# Mutational analysis of a nanobody against a DUF393 protein

The target is a DUF393 domain-containing protein from Spartinivicinus.

Target sequence: MDKIIIYYDAVCPSCQRDQQWFNHVIDKNKIEWCDINENKEALLKAGINPKEALTSLHIQLADGAIVNDIDAYIALLKLSPWLRVIAWVMNFKMIKHYLHIIYQKSVHERLKKSNRLP

Starting nanobody (VHH), numbered sequentially along the chain: QVQLQESGGGLVQAGDSLRLSCAASGRTISTYTVGWFRQAPGKEREFVAGIGRSGKYKHYADFVKGRFTISRDNVKNTVYLQMNSLKPEDTAVYYCAAEGYFGGDWDEEEFDYWGQGTQVTVSS

A model of the two together, with the target as the first chain:
Amino acid sequence: MDKIIIYYDAVCPSCQRDQQWFNHVIDKNKIEWCDINENKEALLKAGINPKEALTSLHIQLADGAIVNDIDAYIALLKLSPWLRVIAWVMNFKMIKHYLHIIYQKSVHERLKKSNRLP
Amino acid sequence: QVQLQESGGGLVQAGDSLRLSCAASGRTISTYTVGWFRQAPGKEREFVAGIGRSGKYKHYADFVKGRFTISRDNVKNTVYLQMNSLKPEDTAVYYCAAEGYFGGDWDEEEFDYWGQGTQVTVSS
């Protein structure tokens, strides 16, 4: 498998904005988008809890491994030569931890506003 | 961050075999895709063989297919490159490299962590 599969929430406006942005900056031939709301069987086959797929971004790397949260964003940014340096900075342990906290708060507030808290 | 050290290089005769080892420290190798690269004098560094985290996903450059075998032992925190039927054109410095976010390309720019290299010399 030579493509990264991105499991995203197509009904989430910020996730739609992220998708549009990534499609602009990443070679589309390296990625495949999978809407978690219409593909629950694909999530279960990949071993992803559908509830957890709502609370963090999940992707399957080109070697078949599943990563999520900030690790998923790092992997996607590394697909762009322009953004690879940013991904490298994000991968420092303390920076990743800080970004994780911010990311989880942001996801929680979005799900709270839309009455989709699990 | 993971630190890598290659070993097992040396001077051998054409037709001989060598096994290179890539030992990891600082972090377990189990969360990394690992690739072997080589650089002959005056040439660009080129991909040789790669192995995914589970050991099931493997890829070989066309020029080494059938002669080299990549494997990993996550208990020993080591990745191996078994090189059989060595030829003088295999003479190079061999590097191992690791990447936690493999994107499907075996370009050297994909890999963030590199060893210092081990010399392999194959005499005719």

All structures and binding changes described here are computational predictions, not experimental observations.

Trial 1. Mutating G to Y at position 100, in the binder's CDR3, leaves the score essentially unchanged. Neither version can be placed reliably on the target, so there are no contacts to interpret. The starting design remains the parent sequence, meaning the best design so far and the basis of the next trial.

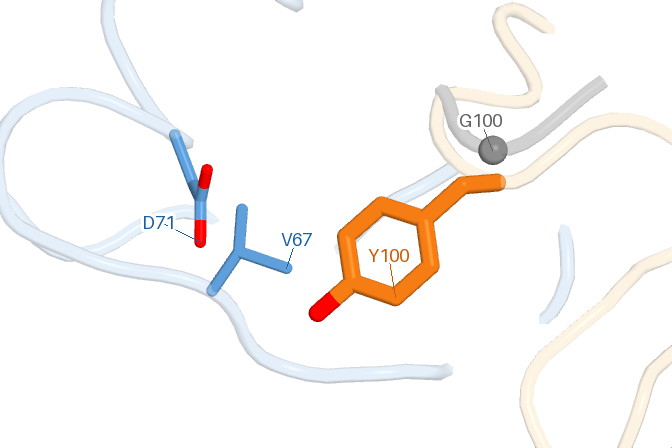
G to Y at position 100 with target V67 and D71, showing the old side chain in gray, the new one in orange and target residues in blue. In every panel, a dashed line is a polar contact in that particular model; the text goes by what most predictions agree on, which may be fewer bonds.

Trial 2. F to Y at position 102, also in CDR3, is computed to be unfavorable and is dropped. The mutation adds a hydroxyl to the aromatic ring, but with the binding mode uncertain both before and after, contacts cannot explain the loss.

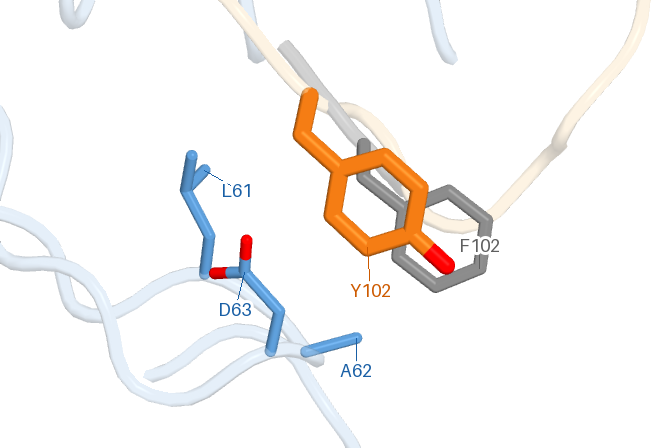
F to Y at position 102, with target L61, A62 and D63.

Trial 3. D to W at position 112 of CDR3 gives a large predicted gain. The binder now adopts a well-defined pose, with its tryptophan lying against I74, K78, A87, W88 and N91 on the target's helices. A broad indole ring plausibly suits the nonpolar parts of these residues, including the hydrocarbon stem of the lysine, far better than a small charged aspartate. This variant becomes the parent sequence.

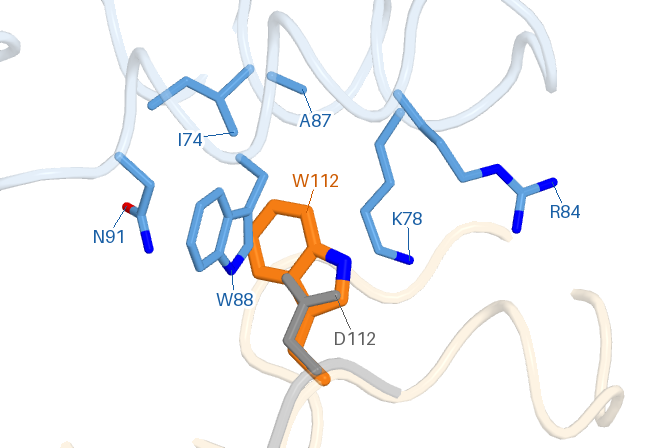
D to W at position 112, with target I74, K78, A87, W88 and N91.

Trial 4. With G to S at position 104 of CDR3, predicted affinity falls sharply. The glycine only grazes target D2 and A62, yet the serine variant has no dependable placement. Glycine may permit a loop shape or a close approach that a side chain hinders, and it stays in the parent sequence.

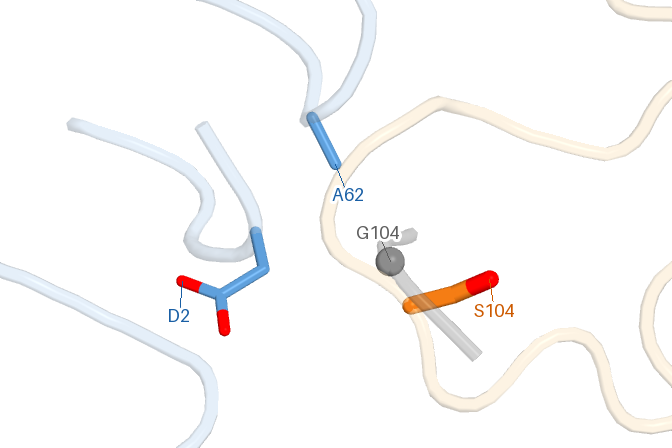
G to S at position 104, laid onto the parent's pose, with target D2 and A62.

Trial 5. T to L at position 33 of CDR1, together with G to A at position 104, scores far below the parent sequence. In the parent, binder T33 hydrogen-bonds to target D63, while G104 skims target D2 and A62. The double mutant loses its defined pose. Added bulk at either site could be responsible, and neither mutation is kept.

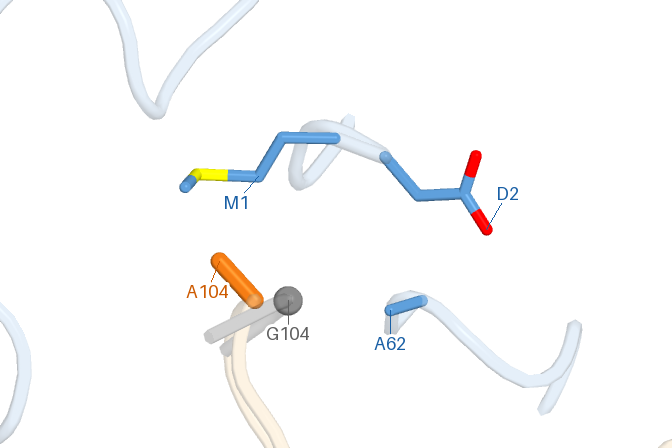
G to A at position 104, with target M1, D2 and A62.

Trial 6. W to F at position 112 brings a large predicted loss and is discarded. Tryptophan spans the helical patch around target I74 and W88, whereas phenylalanine leaves the binding mode unresolved. Aromatic character alone appears insufficient, perhaps because a single ring covers too little of the surface.

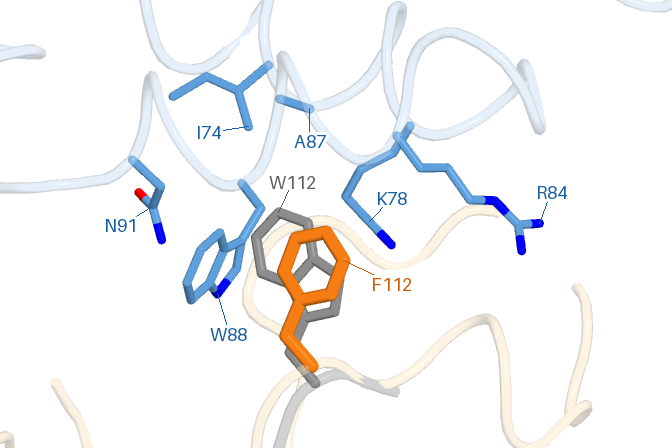
W to F at position 112, with target I74, K78, A87, W88 and N91.

Trial 7. G to S at position 52 of CDR2, combined with G to Y at position 100, is superior by the score, and both mutations enter the parent sequence. Binder S52, like the glycine before it, only brushes target D63. Binder Y100 rests against V67 on a target strand, where G100 had only marginal contact with target L61. Elsewhere, binder F102 gains packing with target M1, while binder Y57 gives up its hydrogen bond to the M1 backbone and its packing with D63. Covering the nonpolar valine is a plausible benefit, but the credit cannot be divided: Y100 alone was neutral in trial 1, in a design lacking W112.

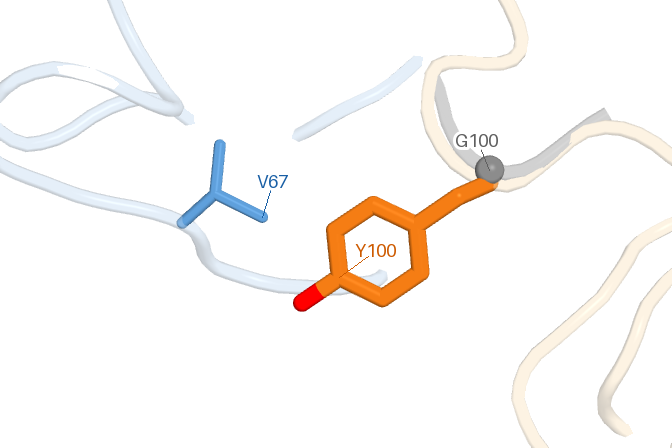
G to Y at position 100, with target V67.

Trial 8. T to E at position 33 and Y to N at position 100 are together computed to be strongly unfavorable, and are not retained. The parent's hydrogen bond to target D63 and packing with target V67 give way to an uncertain pose. Glutamate may repel the aspartate, and asparagine may cover the valine poorly, but the two effects are not separated.

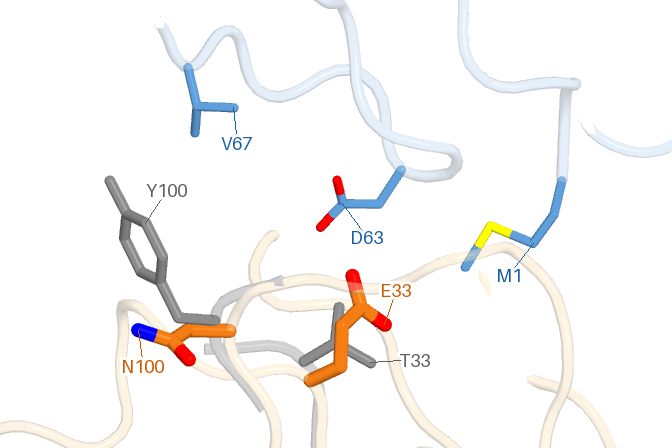
T to E at position 33 and Y to N at position 100, with target M1, D63 and V67.

Trial 9. G to Y at position 104 is far inferior by the score. Where glycine lightly touches target M1 and A62, tyrosine presses against D2, K3, K30 and A62. However, binder F102 loses both its packing and its backbone-to-backbone hydrogen bond with target A62, and binder Y101 replaces E99 in packing against target K78. The new contacts seem to come at the expense of the loop's fit, so glycine stays.

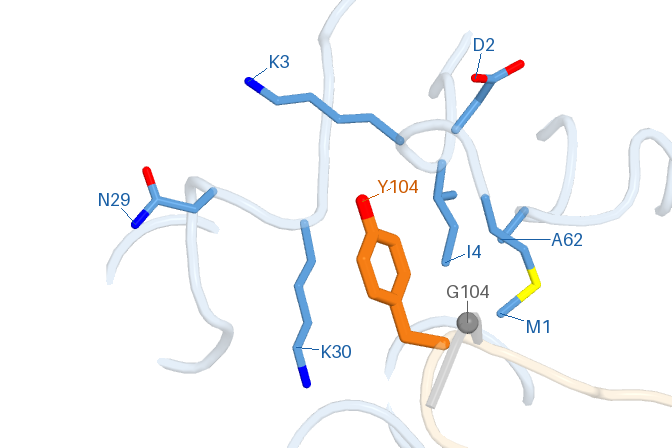
G to Y at position 104, with target M1, D2, K3, K30 and A62.

Trial 10. G to N at position 103 of CDR3 scores about level with the parent sequence, which stands. The glycine sits at the fringe of target I4, A62 and L79. Asparagine makes fuller contact with L79, but binder F102 no longer packs against A62, and the two changes may offset each other.

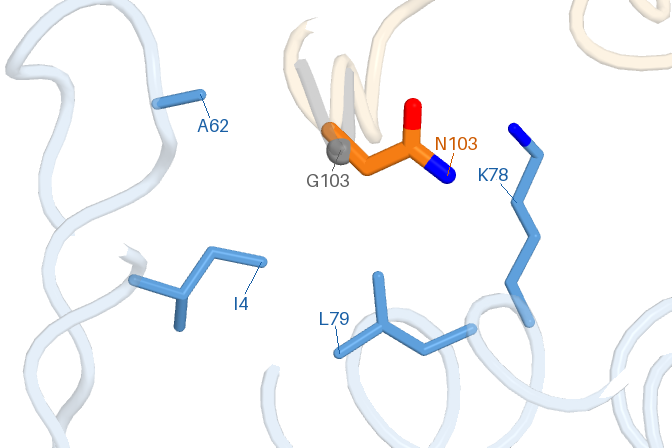
G to N at position 103, with target I4, A62, K78 and L79.

Trial 11. Predicted affinity falls steeply with W to R at position 112, and the mutation is rejected. Of the tryptophan's packing partners, arginine retains only target W88, and the neighboring binder Y113 loses its hydrogen bond to target N91. A flexible, charged chain is probably a poor substitute for the broad ring, particularly near the positive charge of target K78.

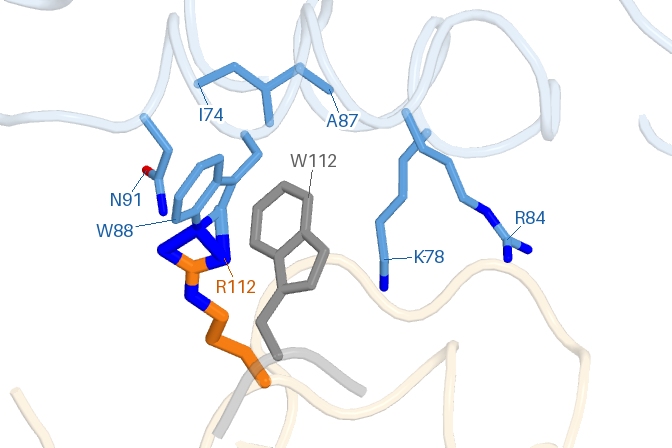
W to R at position 112, with target K78, R84, W88 and N91.

Trial 12. Y in place of W at position 112 scores far below the parent sequence, so tryptophan remains. Its contacts across the target's helices are replaced by an unreliable placement. As with phenylalanine, a six-membered ring seems unable to match the size and shape of the indole, even with a hydroxyl added.

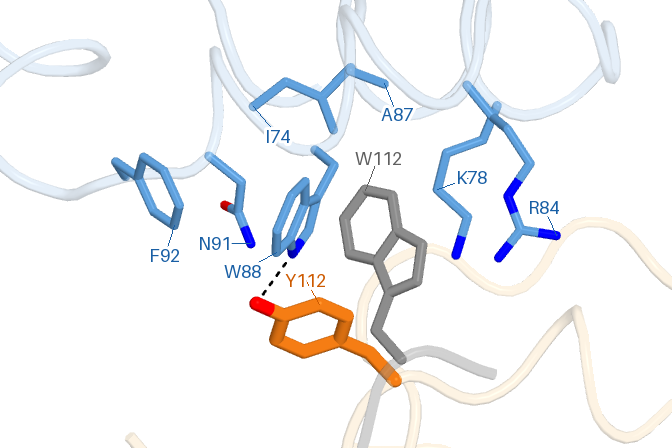
W to Y at position 112, with target I74, K78, W88, N91 and F92.

Trial 13. W to D at position 112, a return to the starting residue, produces a large predicted loss and is not adopted. Without the ring against target I74, W88 and their neighbors, the pose is again undefined. Binder S52 and Y100 apparently cannot make up for the missing tryptophan.

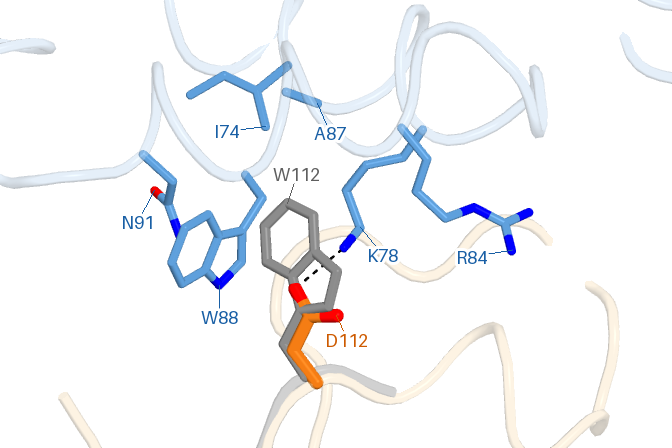
W to D at position 112, with target I74, K78, A87, W88 and N91.

Trial 14. Y to E at position 100, paired with W to D at position 112, is computed to be highly unfavorable. Binder E100 gives up the packing with target V67 and only skims L61 and N91, while binder D112 trades the tryptophan's contacts for a salt bridge to target K78. Binder Y101 gains packing with K78, and binder E109 a backbone hydrogen bond with target R84, but binder R53, Y57 and E99 lose packing with target D63, M1 and K78, respectively. The new polar contacts seem not to repay the lost aromatic burial, and the parent sequence is unchanged.

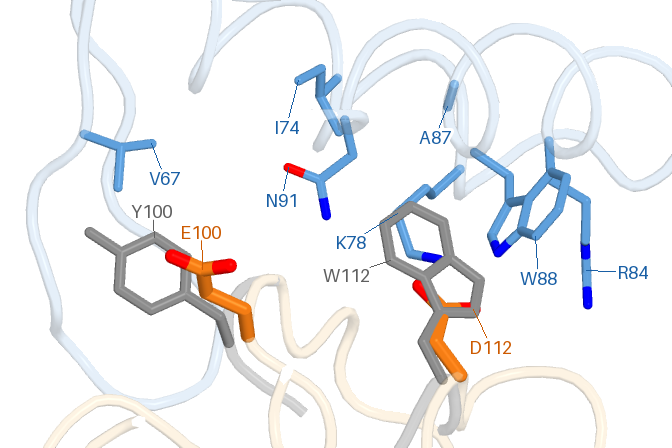
Y to E at position 100 and W to D at position 112, with target V67, K78, R84, W88 and N91.

Trial 15. F to L at position 102 with G to T at position 104 is greatly inferior by the score, and both are dropped. In the parent, binder F102 lies against target M1, A62 and D63 and shares a main-chain hydrogen bond with A62, while G104 grazes M1 and A62. The variant cannot be positioned reliably. Losing the ring may matter, but the earlier results at position 104 suggest that threonine alone could account for the loss.

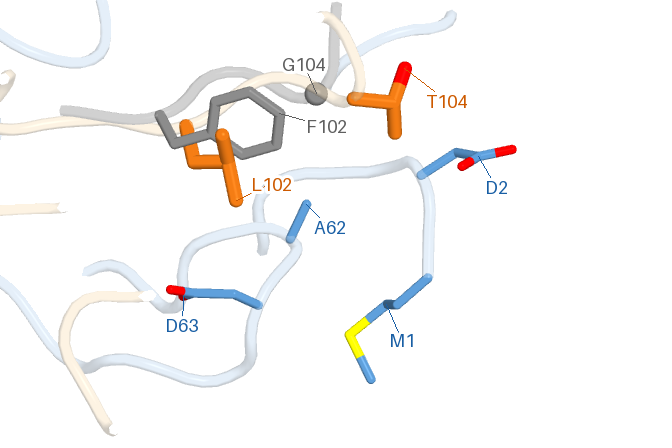
F to L at position 102 and G to T at position 104, with target M1, D2, A62 and D63.

Trial 16. A large predicted loss follows R to Y at position 53 of CDR2. The arginine packs against target D63 and A65 and forms a salt bridge with D63, whereas the tyrosine variant has no settled pose. A neutral ring cannot supply that charge pairing, which is a likely reason for the result. Arginine is retained.

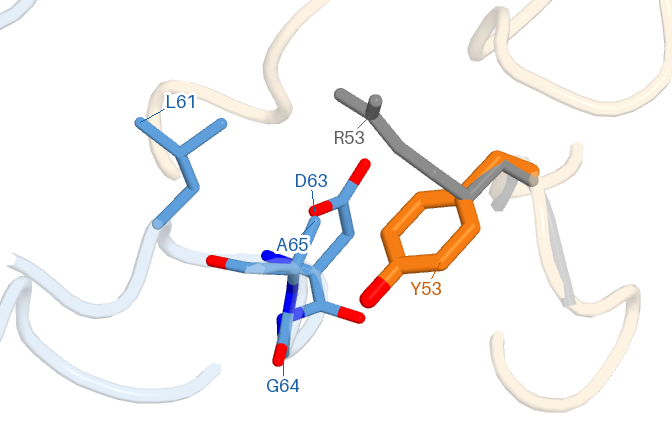
R to Y at position 53, laid onto the parent's pose, with target L61, D63, G64 and A65.

Trial 17. G to V at position 103 leaves predicted affinity about the same and is not carried forward. Valine turns the glycine's glancing contacts into packing with target I4, A75 and L79. Meanwhile, packing with target D63 passes from binder R53 to Y57, and packing with target K78 from binder E99 to Y101. There appears to be room for a side chain here, but the contacts do not explain why filling it brings no gain.

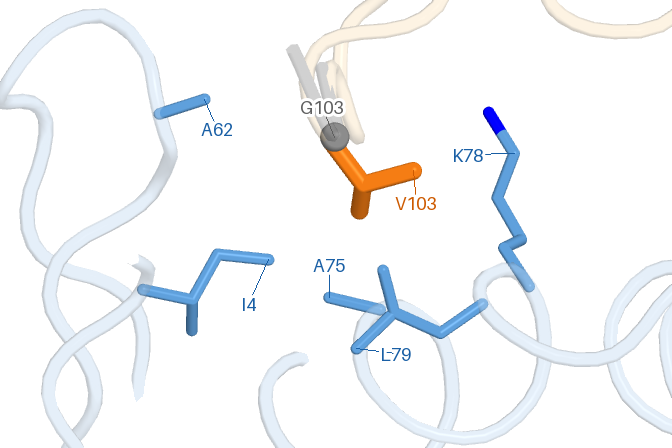
G to V at position 103, with target I4, A62, A75 and L79.

Trial 18. With T to V at position 33, predicted affinity rises, and the mutation is kept. Valine has nearly the shape of threonine, with a methyl in place of the hydroxyl, and it packs against target D63 instead of hydrogen-bonding to it. Binder S52 now also packs against D63, and binder R53 gains a backbone hydrogen bond to it. The lost polar contact seems to be outweighed by a closer fit of CDR2 around the aspartate.

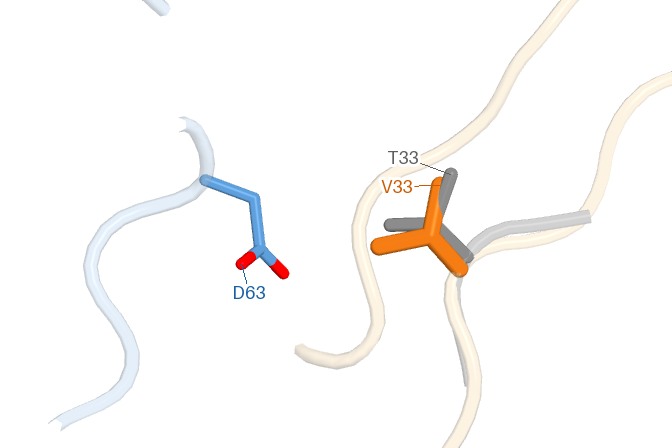
T to V at position 33, with target D63.

The best design overall comes from trial 18 and carries T to V at position 33, G to S at position 52, G to Y at position 100 and D to W at position 112. It scores far above the starting nanobody, and its interface is predicted with confidence.

Final sequence: QVQLQESGGGLVQAGDSLRLSCAASGRTISTYVVGWFRQAPGKEREFVAGISRSGKYKHYADFVKGRFTISRDNVKNTVYLQMNSLKPEDTAVYYCAAEYYFGGDWDEEEFWYWGQGTQVTVSS

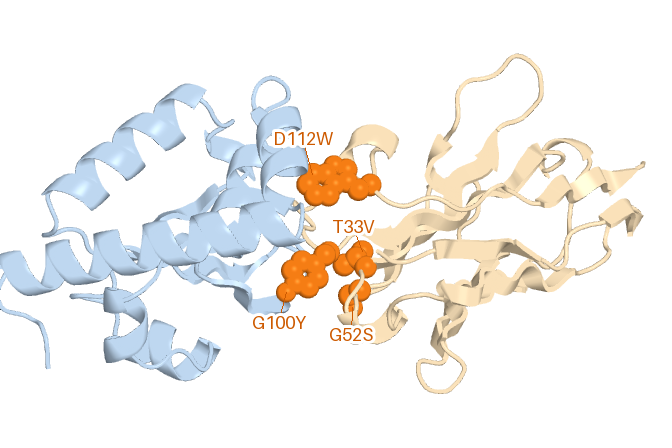
The whole final complex, with the target in pale blue, the binder in pale orange and side chains that differ from the start as orange spheres.

Against this target, the predictions favor above all a tryptophan at binder position 112, covering the helical patch of target I74, K78, A87, W88 and N91. Around target D63, they favor a positively charged arginine at position 53 and a compact, nonpolar valine at position 33. Serine at position 52 and tyrosine at position 100, the latter against target V67, are favored as a pair.

CDR3 supplies most of the remaining modelled interface. Binder F102 pairs its backbone with target A62, and binder Y101 packs against the helices while hydrogen-bonding to target D71, N91 and K96. Acidic binder residues meet basic target ones: E99 with K78, D105 with K30, and E110 with K78 and R84. Neither Y101 nor these acidic residues are mutated in any trial, so their value is inferred from contacts alone.

The predictions disfavor smaller aromatic or charged residues at position 112, tyrosine in place of R53, and replacement of the glycine at position 104, although neighboring position 103 tolerates asparagine or valine. Extra contacts alone do not ensure a predicted gain, and are best avoided where they cost the backbone pairing with target A62.